# Minibinder design review: rRNA adenine N(6)-methyltransferase

The target was an rRNA adenine N(6)-methyltransferase, an enzyme that methylates adenine in ribosomal RNA.

Target sequence, possibly a single domain: MCFMVQREVADRLTAECGTRKYGRLTVNVAMTMQVEAVFDVPPTAFSPPPEVQSSMIYMQPKQLEEPDTVTAFAFSELVRLAFGNRRKTLKNSLAGLIDETNFLETGIDANLRAQNLSPENYMRLAHNSVLHNPRAREIFSNIR

Starting 66-residue minibinder: SEEAINEFLRASALSVISGRDPFELYEKAREAKSIEEVAEFVESLPPEDVDEEDLKIFEELLKSFQ

Co-folded model of the target and the binder:
Amino acid sequence: MCFMVQREVADRLTAECGTRKYGRLTVNVAMTMQVEAVFDVPPTAFSPPPEVQSSMIYMQPKQLEEPDTVTAFAFSELVRLAFGNRRKTLKNSLAGLIDETNFLETGIDANLRAQNLSPENYMRLAHNSVLHNPRAREIFSNIR
Amino acid sequence: SEEAINEFLRASALSVISGRDPFELYEKAREAKSIEEVAEFVESLPPEDVDEEDLKIFEELLKSFQ
């Protein structure tokens, strides 16, 4: 399905890992949606012309097994904490929920920062944290 | 489809949450079943639980679905 959005919104939705626009919006949407920018639309294509540039985006639901509720909330929480301070490493920003064992089991570099971790790897951390950390499982399972 | 749009908007709304102890908010976001309910959820968030930049982006996103 296709939508016209502001260019700034499209850039954040479709940002590549490691770029400035890659953020919470990018990663949270990527859990359930595939989003692609199709083309930019100049303001002169409209009457009256808007002040900002628009982009046409294409999006569709992902064809993936949905995580259970506990894992989904763990994913959301890891993303929220990681992007809370982009300057911190994941080791530091996720302390208390993710420990050295979780990073080792997933093969994820604990010294990465929030923008350097792919949405798929955030999900792998979330799955691992629920399976192997009783404290994390208790915290996320208290969602009723 | 309308359900796919609602799922997209719910996921987008999660990006706005930046406060402490968000699990009740995650649950409420998941319960929103229409564009209007997602918008009401975001409007209900206390300022201390919201990232201002992400809120601005979410509000611009909503305009595309109205």

The target's site combined a hydrophobic stretch (Met1, Phe3, Val9, Leu13, Leu25, Val29, Met33, Met59), the charged Arg12 and Arg24, and a helical face bearing Phe73, Glu77 and Arg80. The binder's helices 1 and 4 covered the hydrophobic stretch, while helix 2 and the loop before it met the helical face.

All structures and binding outcomes here were computed, not measured in the lab. Each round swapped binder residues in the incumbent, the best design so far, and was compared with it.

## Round 1: p.Ser15Phe

With p.Ser15Phe, predicted binding was far poorer. The binder's Ser15, in helix 1, had nestled against the target's Arg24 and Leu25. The variant had no reliable pose, but a phenyl ring was probably too large for a space that suited serine.

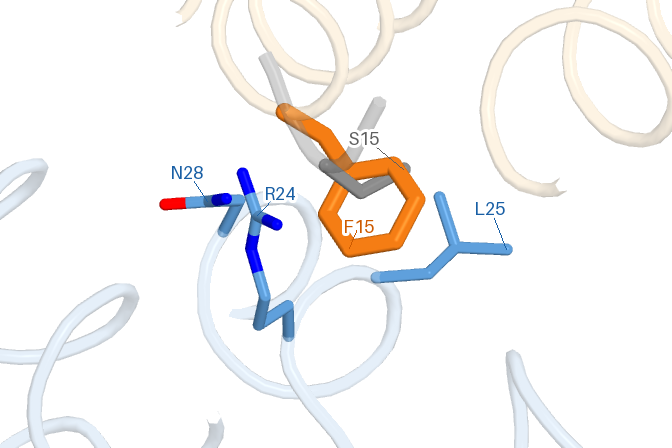
The p.Ser15Phe swap near target Arg24, Leu25 and Asn28, with the old side chain gray, the new one orange and target residues blue. Here and below, any dashes link polar atoms that lie close in one sampled model; the text counts only contacts that most of the models share.

## Round 2: p.Phe23Gln + p.Glu60Asn

The pair p.Phe23Gln + p.Glu60Asn gave a better predicted binder. In helix 2, Phe23 had rested against the target's Glu77, Phe140 and Ile143. Gln23 kept Phe140 and met Ile139, hydrogen-bonding to its backbone, which phenylalanine's ring cannot do. In helix 4, Asn60 retained Glu60's hydrogen bond and packing with target Gln6 while shedding a charge. Neither swap was tested alone, and both went forward in the new incumbent.

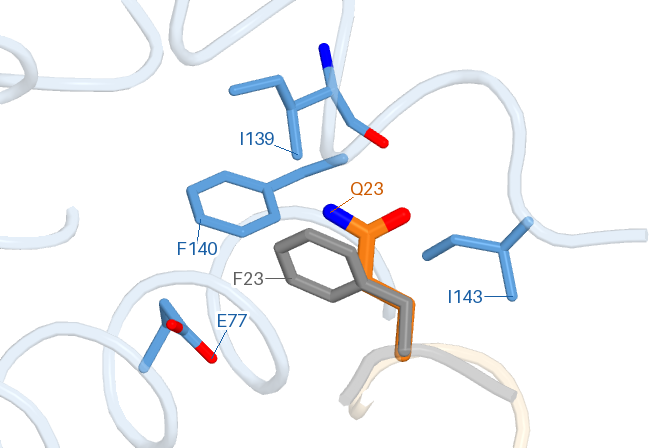
The p.Phe23Gln swap with target Glu77, Ile139, Phe140 and Ile143.

## Round 3: p.Glu27Asp

The p.Glu27Asp change seemed to hurt predicted binding. Glu27, in helix 2, had lain against the target's Phe73 and Ile143, whereas Asp27 only grazed Phe73. Binder Ala4 and Gln23 also lost packing. Since the charge was unchanged, glutamate's extra methylene probably supplied useful reach.

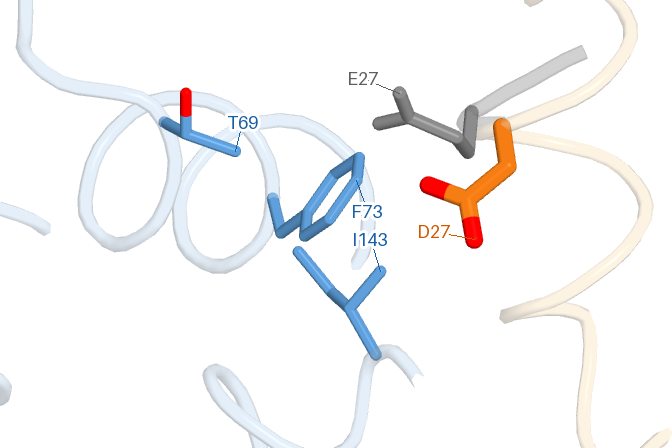
The p.Glu27Asp swap with target Thr69, Phe73 and Ile143.

## Round 4: p.Val16Asp

In the computational screen, p.Val16Asp was predicted to weaken binding greatly. Val16, in helix 1, had only brushed the target's Arg24, and the variant could not be placed with confidence. So slight a contact does not explain the loss. Burying a carboxylate or disturbing the binder's helix may have outweighed any attraction to the arginine.

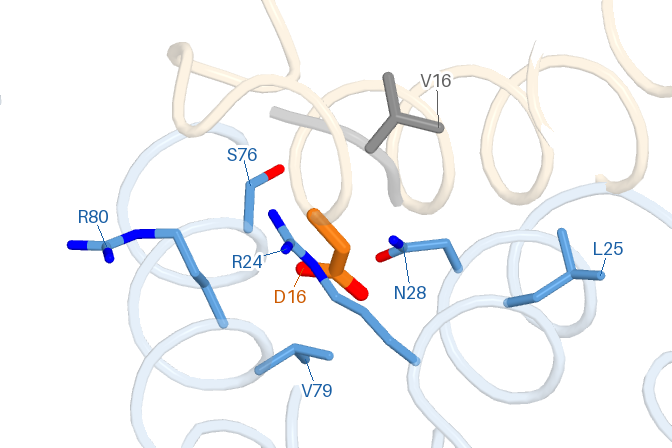
The p.Val16Asp variant laid onto the earlier pose, near target Arg24, Leu25, Asn28 and Arg80.

## Round 5: p.Phe8Tyr

The forecast for p.Phe8Tyr on this target was severe impairment. Phe8, in helix 1, had sat among the target's Leu13, Val29, Met33 and Met59. No dependable pose emerged for tyrosine. Its added hydroxyl likely found neither room nor a hydrogen-bond partner among these nonpolar side chains.

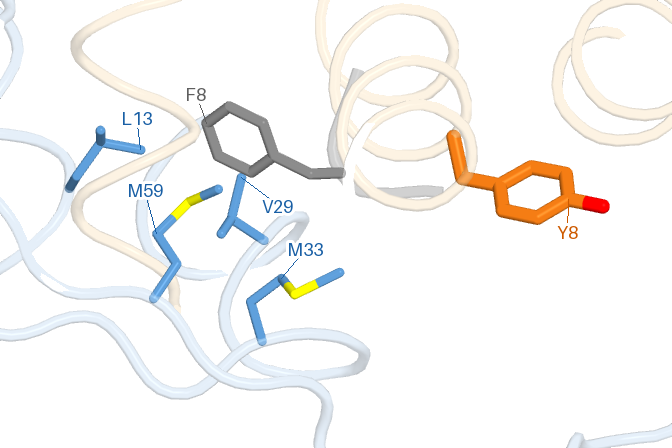
The p.Phe8Tyr variant laid onto the earlier pose, among target Leu13, Val29, Met33 and Met59.

## Round 6: p.Phe8Ile

Following p.Phe8Ile, the binder was expected to bind about as strongly as before. Ile8 kept the target's Leu13, Val29 and Met59 but missed Met33. Binder Ala11 gained target Asn28, while binder Glu7 and Gln23 lost packing. Taken with tyrosine, this suggested that the pocket needed nonpolar bulk but not necessarily a ring. The incumbent kept Phe8.

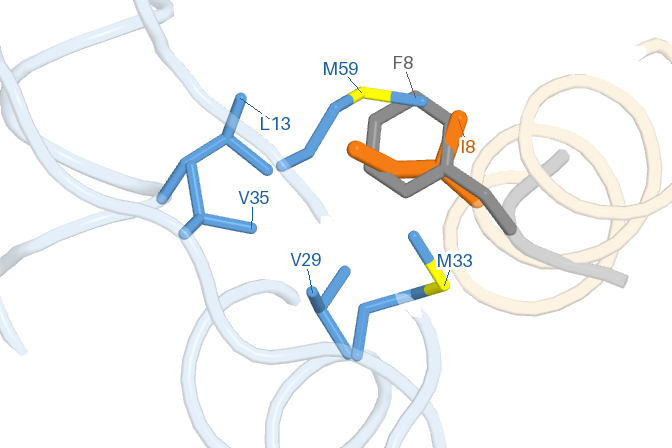
The p.Phe8Ile swap with target Leu13, Val29, Met33, Val35 and Met59.

## Round 7: p.Ile17Val

With p.Ile17Val, binding was likely to be poorer. The backbone of Ile17, in the loop after helix 1, had hydrogen-bonded to the target's Arg24; Val17 merely skimmed Arg24 and Arg80. Binder Leu14 and Ser15 also lost backbone bonds to Arg24, and Ser15 its bond to target Asn28. New links from binder Ser18 to Arg80 and binder Asp54 to Arg24 apparently did not compensate. Isoleucine may have helped hold the loop in position.

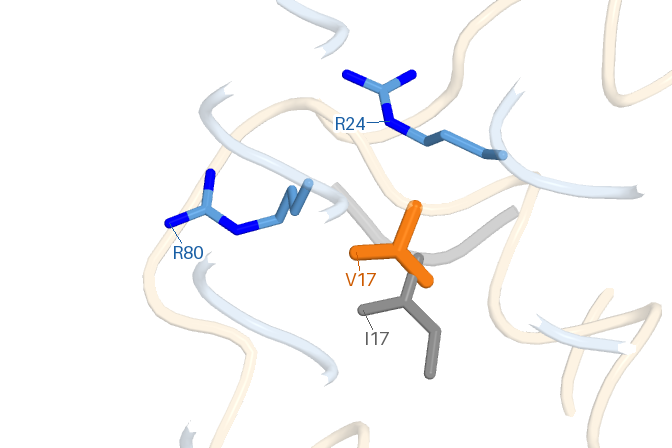
The p.Ile17Val swap with target Arg24 and Arg80.

## Round 8: p.Tyr26Asp

The p.Tyr26Asp swap made a worse predicted binder. Tyr26, in helix 2, had covered the target's Phe73, Ser76 and Glu77, and hydrogen-bonded to Glu77. Asp26 reached only Phe73, although binder Asp54 gained a salt bridge to target Arg24. Losing the broad ring and placing a negative charge near Glu77 were both plausible costs.

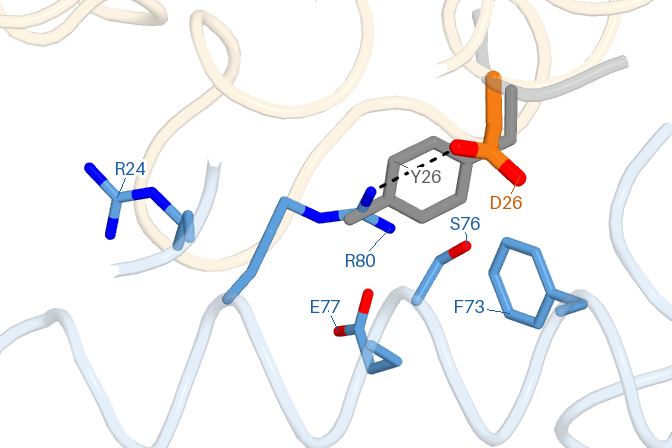
The p.Tyr26Asp swap with target Arg24, Phe73, Ser76, Glu77 and Arg80.

## Round 9: p.Ser15Asp + p.Asn60Ala

Together, p.Ser15Asp + p.Asn60Ala seemed to hurt predicted binding badly. Asp15 preserved serine's packing and backbone-mediated bonds with the target's Arg24 and Leu25, but lost the hydrogen bond to target Asn28 and formed no salt bridge. Ala60 still touched target Gln6 but could not hydrogen-bond to it. Binder Ala4 and Glu7 also lost packing. Either swap, or both, could have been responsible.

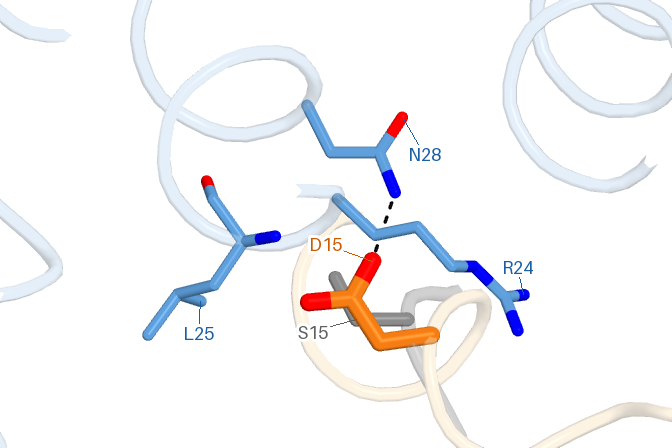
The p.Ser15Asp swap with target Arg24, Leu25 and Asn28.

## Round 10: p.Leu61Phe + p.Ser64Ala

The screen predicted that p.Leu61Phe + p.Ser64Ala would weaken binding sharply. In helix 4, Leu61 had leaned on the target's Val9, whereas Phe61 met target Val5 and Met59 instead. Ala64 traded serine's hydrogen bond to the backbone of target Met4 for contact with target Phe3. The larger ring may have fitted poorly, but this round could not separate that from the lost bond.

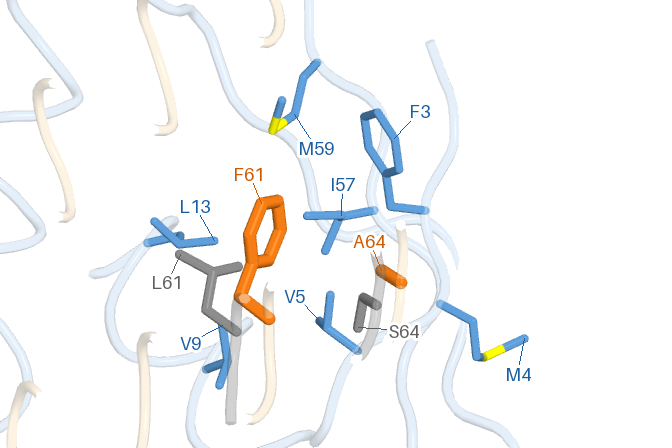
The p.Leu61Phe + p.Ser64Ala swaps with target Phe3, Met4, Val5, Val9 and Met59.

## Round 11: p.Ile5Leu

For p.Ile5Leu, the prediction was a probable impairment. Both residues, in helix 1, touched the target's Phe3, so the local contacts did not explain it. Farther away, binder Gln23 lost target Phe140 and binder Glu27 lost target Phe73. The different branching may have shifted how the binder sat.

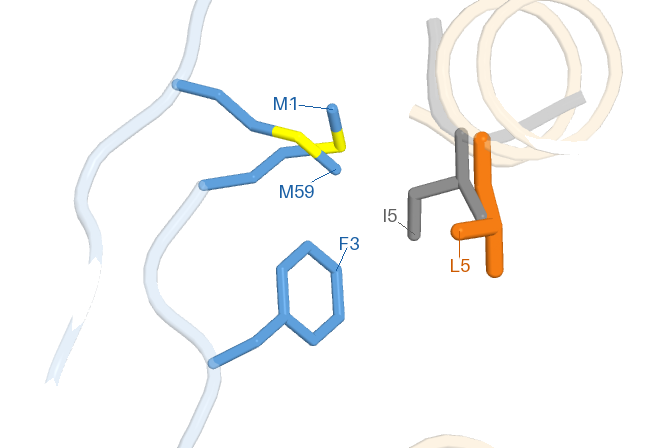
The p.Ile5Leu swap with target Met1, Phe3 and Met59.

## Round 12: p.Ser12Ala + p.Ser64Ala

Following p.Ser12Ala + p.Ser64Ala, modelled binding was about as strong as before. In helix 1, Ala12 brushed the target's Leu25 and Val29 as lightly as serine had. Ala64 again gave up the bond to target Met4, and binder Ala4, Ile5 and Glu27 lost packing. That bond therefore looked dispensable, pointing to Phe61 as the likelier problem in round 10, unless Ala12 masked a cost here. Neither swap was kept.

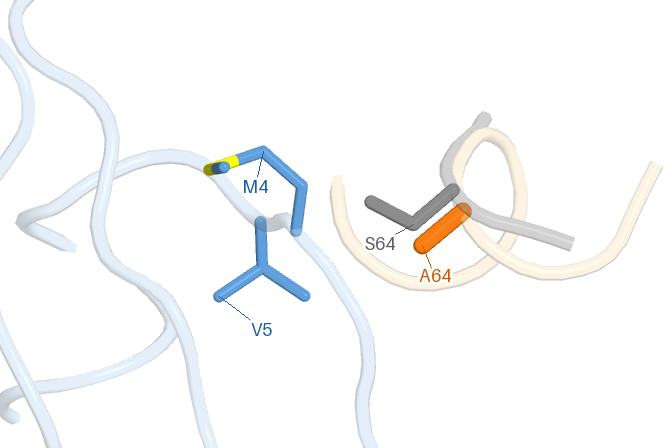
The p.Ser64Ala swap with target Met4 and Val5.

## Round 13: p.Ile17Lys

With p.Ile17Lys, expected binding was far poorer. The incumbent's loop had bonded to the target's Arg24 through Ile17's backbone, while the variant yielded no trustworthy pose. Lysine brought a positive charge near target Arg24 and Arg80, so repulsion may have added to the cost of removing isoleucine.

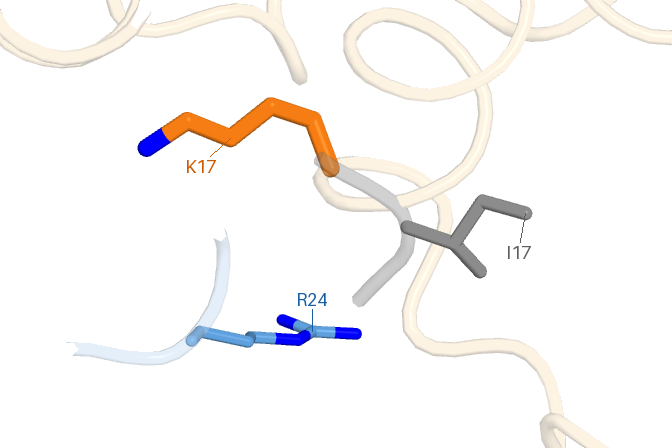
The p.Ile17Lys variant laid onto the earlier pose, beside target Arg24.

## Round 14: p.Phe65Pro

The p.Phe65Pro swap produced a much worse predicted binder. Phe65, near the end of helix 4, had rested on the target's Phe3; Pro65 touched target Met4 instead. Binder Phe8 picked up Phe3, and binder Gln23 exchanged target Phe140 for a bond to the backbone of target Asn142. Proline removed an aromatic contact and, lacking a backbone NH, probably frayed the helix.

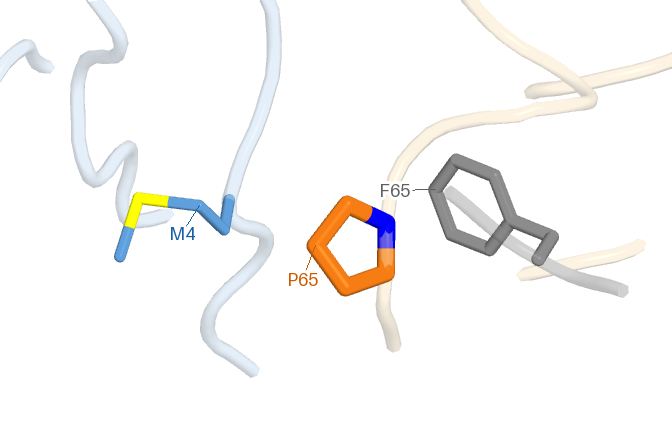
The p.Phe65Pro swap near target Met4, with the old binder laid onto the new pose.

## Round 15: p.Ile17Gln

The p.Ile17Gln change seemed to hurt predicted binding severely. No credible pose remained to show whether the loop's backbone bond to target Arg24 survived. Glutamine is neutral, so charge alone could not account for the losses at this position. With valine costing less than either polar residue, the position appeared to favor a branched hydrophobe of isoleucine's size.

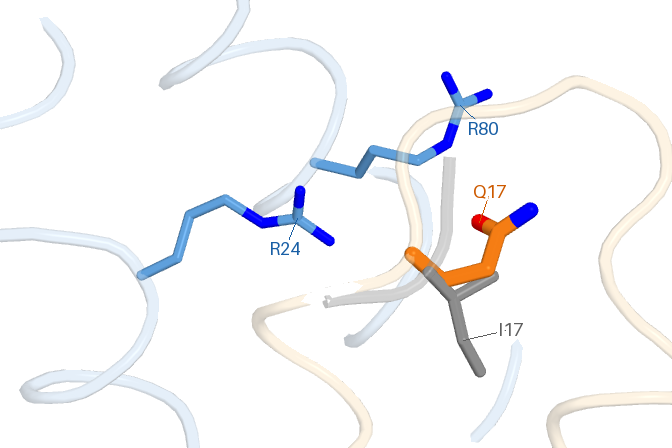
The p.Ile17Gln swap with target Arg24 and Arg80.

## Round 16: p.Pro22Thr

In the screen, p.Pro22Thr was predicted to strengthen binding. Pro22, in helix 2, had simply rested against the target's Glu77. Thr22 hydrogen-bonded to Glu77 and lay against target Arg80. Binder Gln23 and Arg30 gained bonds to the backbone of target Asn142 and Arg144, respectively, while binder Ala4 lost packing and binder Leu14 lost its bond to target Arg24. Offering the carboxylate a donor, which proline lacks, probably helped seat helix 2. This variant became the incumbent.

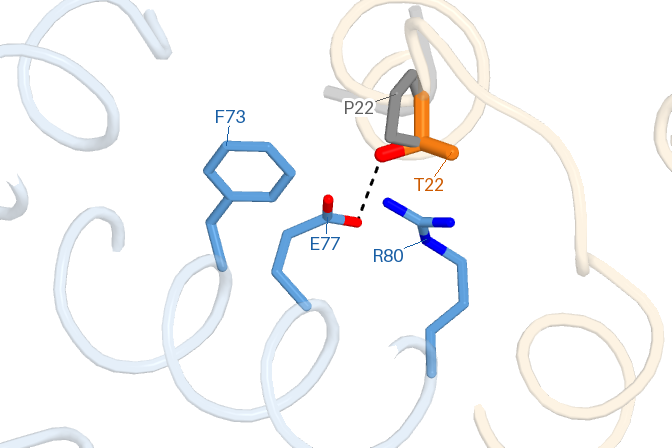
The p.Pro22Thr swap with target Phe73, Glu77 and Arg80.

## Round 17: p.Asp54His

The outlook for p.Asp54His on the target was probable impairment. Asp54, in helix 4, had formed a salt bridge with the target's Arg24. The variant adopted a different pose, with His54 against target Met1. Losing the charge pair may have removed a restraint on the binder's orientation, and the incumbent stood.

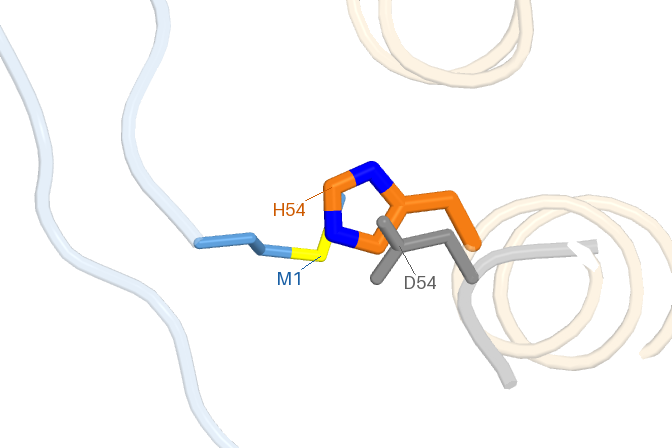
The p.Asp54His swap near target Met1, with the old binder laid onto the new pose.

## The final design

The best design carried p.Pro22Thr + p.Phe23Gln + p.Glu60Asn. Its predicted binding was far better than the starting design's, and its interface was modelled with confidence.

Final sequence: SEEAINEFLRASALSVISGRDTQELYEKAREAKSIEEVAEFVESLPPEDVDEEDLKIFENLLKSFQ

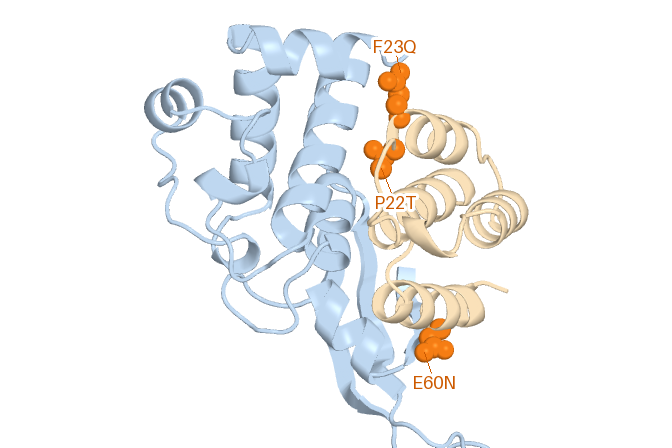
The final complex, with the target pale blue, the binder pale orange and side chains that differ from the start as orange spheres.

## What the target wants from a binder

Over the hydrophobic stretch, the predictions favored closely fitted nonpolar side chains. Binder position 8 took phenylalanine or isoleucine against target Leu13, Val29 and Met59. Binder Ile5 and Phe65 covered target Phe3, and binder Leu61 suited target Val9. Around target Arg24 and Arg80, the preference was for a small serine at binder position 15, valine at 16, isoleucine at 17 and a salt-bridging aspartate at 54.

Along helix 2, the predictions favored hydrogen bonding combined with reach: Thr22 for target Glu77, Tyr26 over target Phe73, and Glu27 extending to target Ile143. Binder Gln23, bonded to the backbone of the target's C-terminal segment, and binder Asn60, bonded to target Gln6, were supported only as a pair. Binder positions 12 and 64 tolerated alanine together.

The predictions argued against a hydroxyl-bearing ring at binder position 8, leucine at 5, bulk at 15, aspartate at 16, polar residues at 17, shortening 26 or 27 to aspartate, histidine at 54 and proline at 65. Aspartate at 15 and phenylalanine at 61 were also suspect, though neither was tested alone.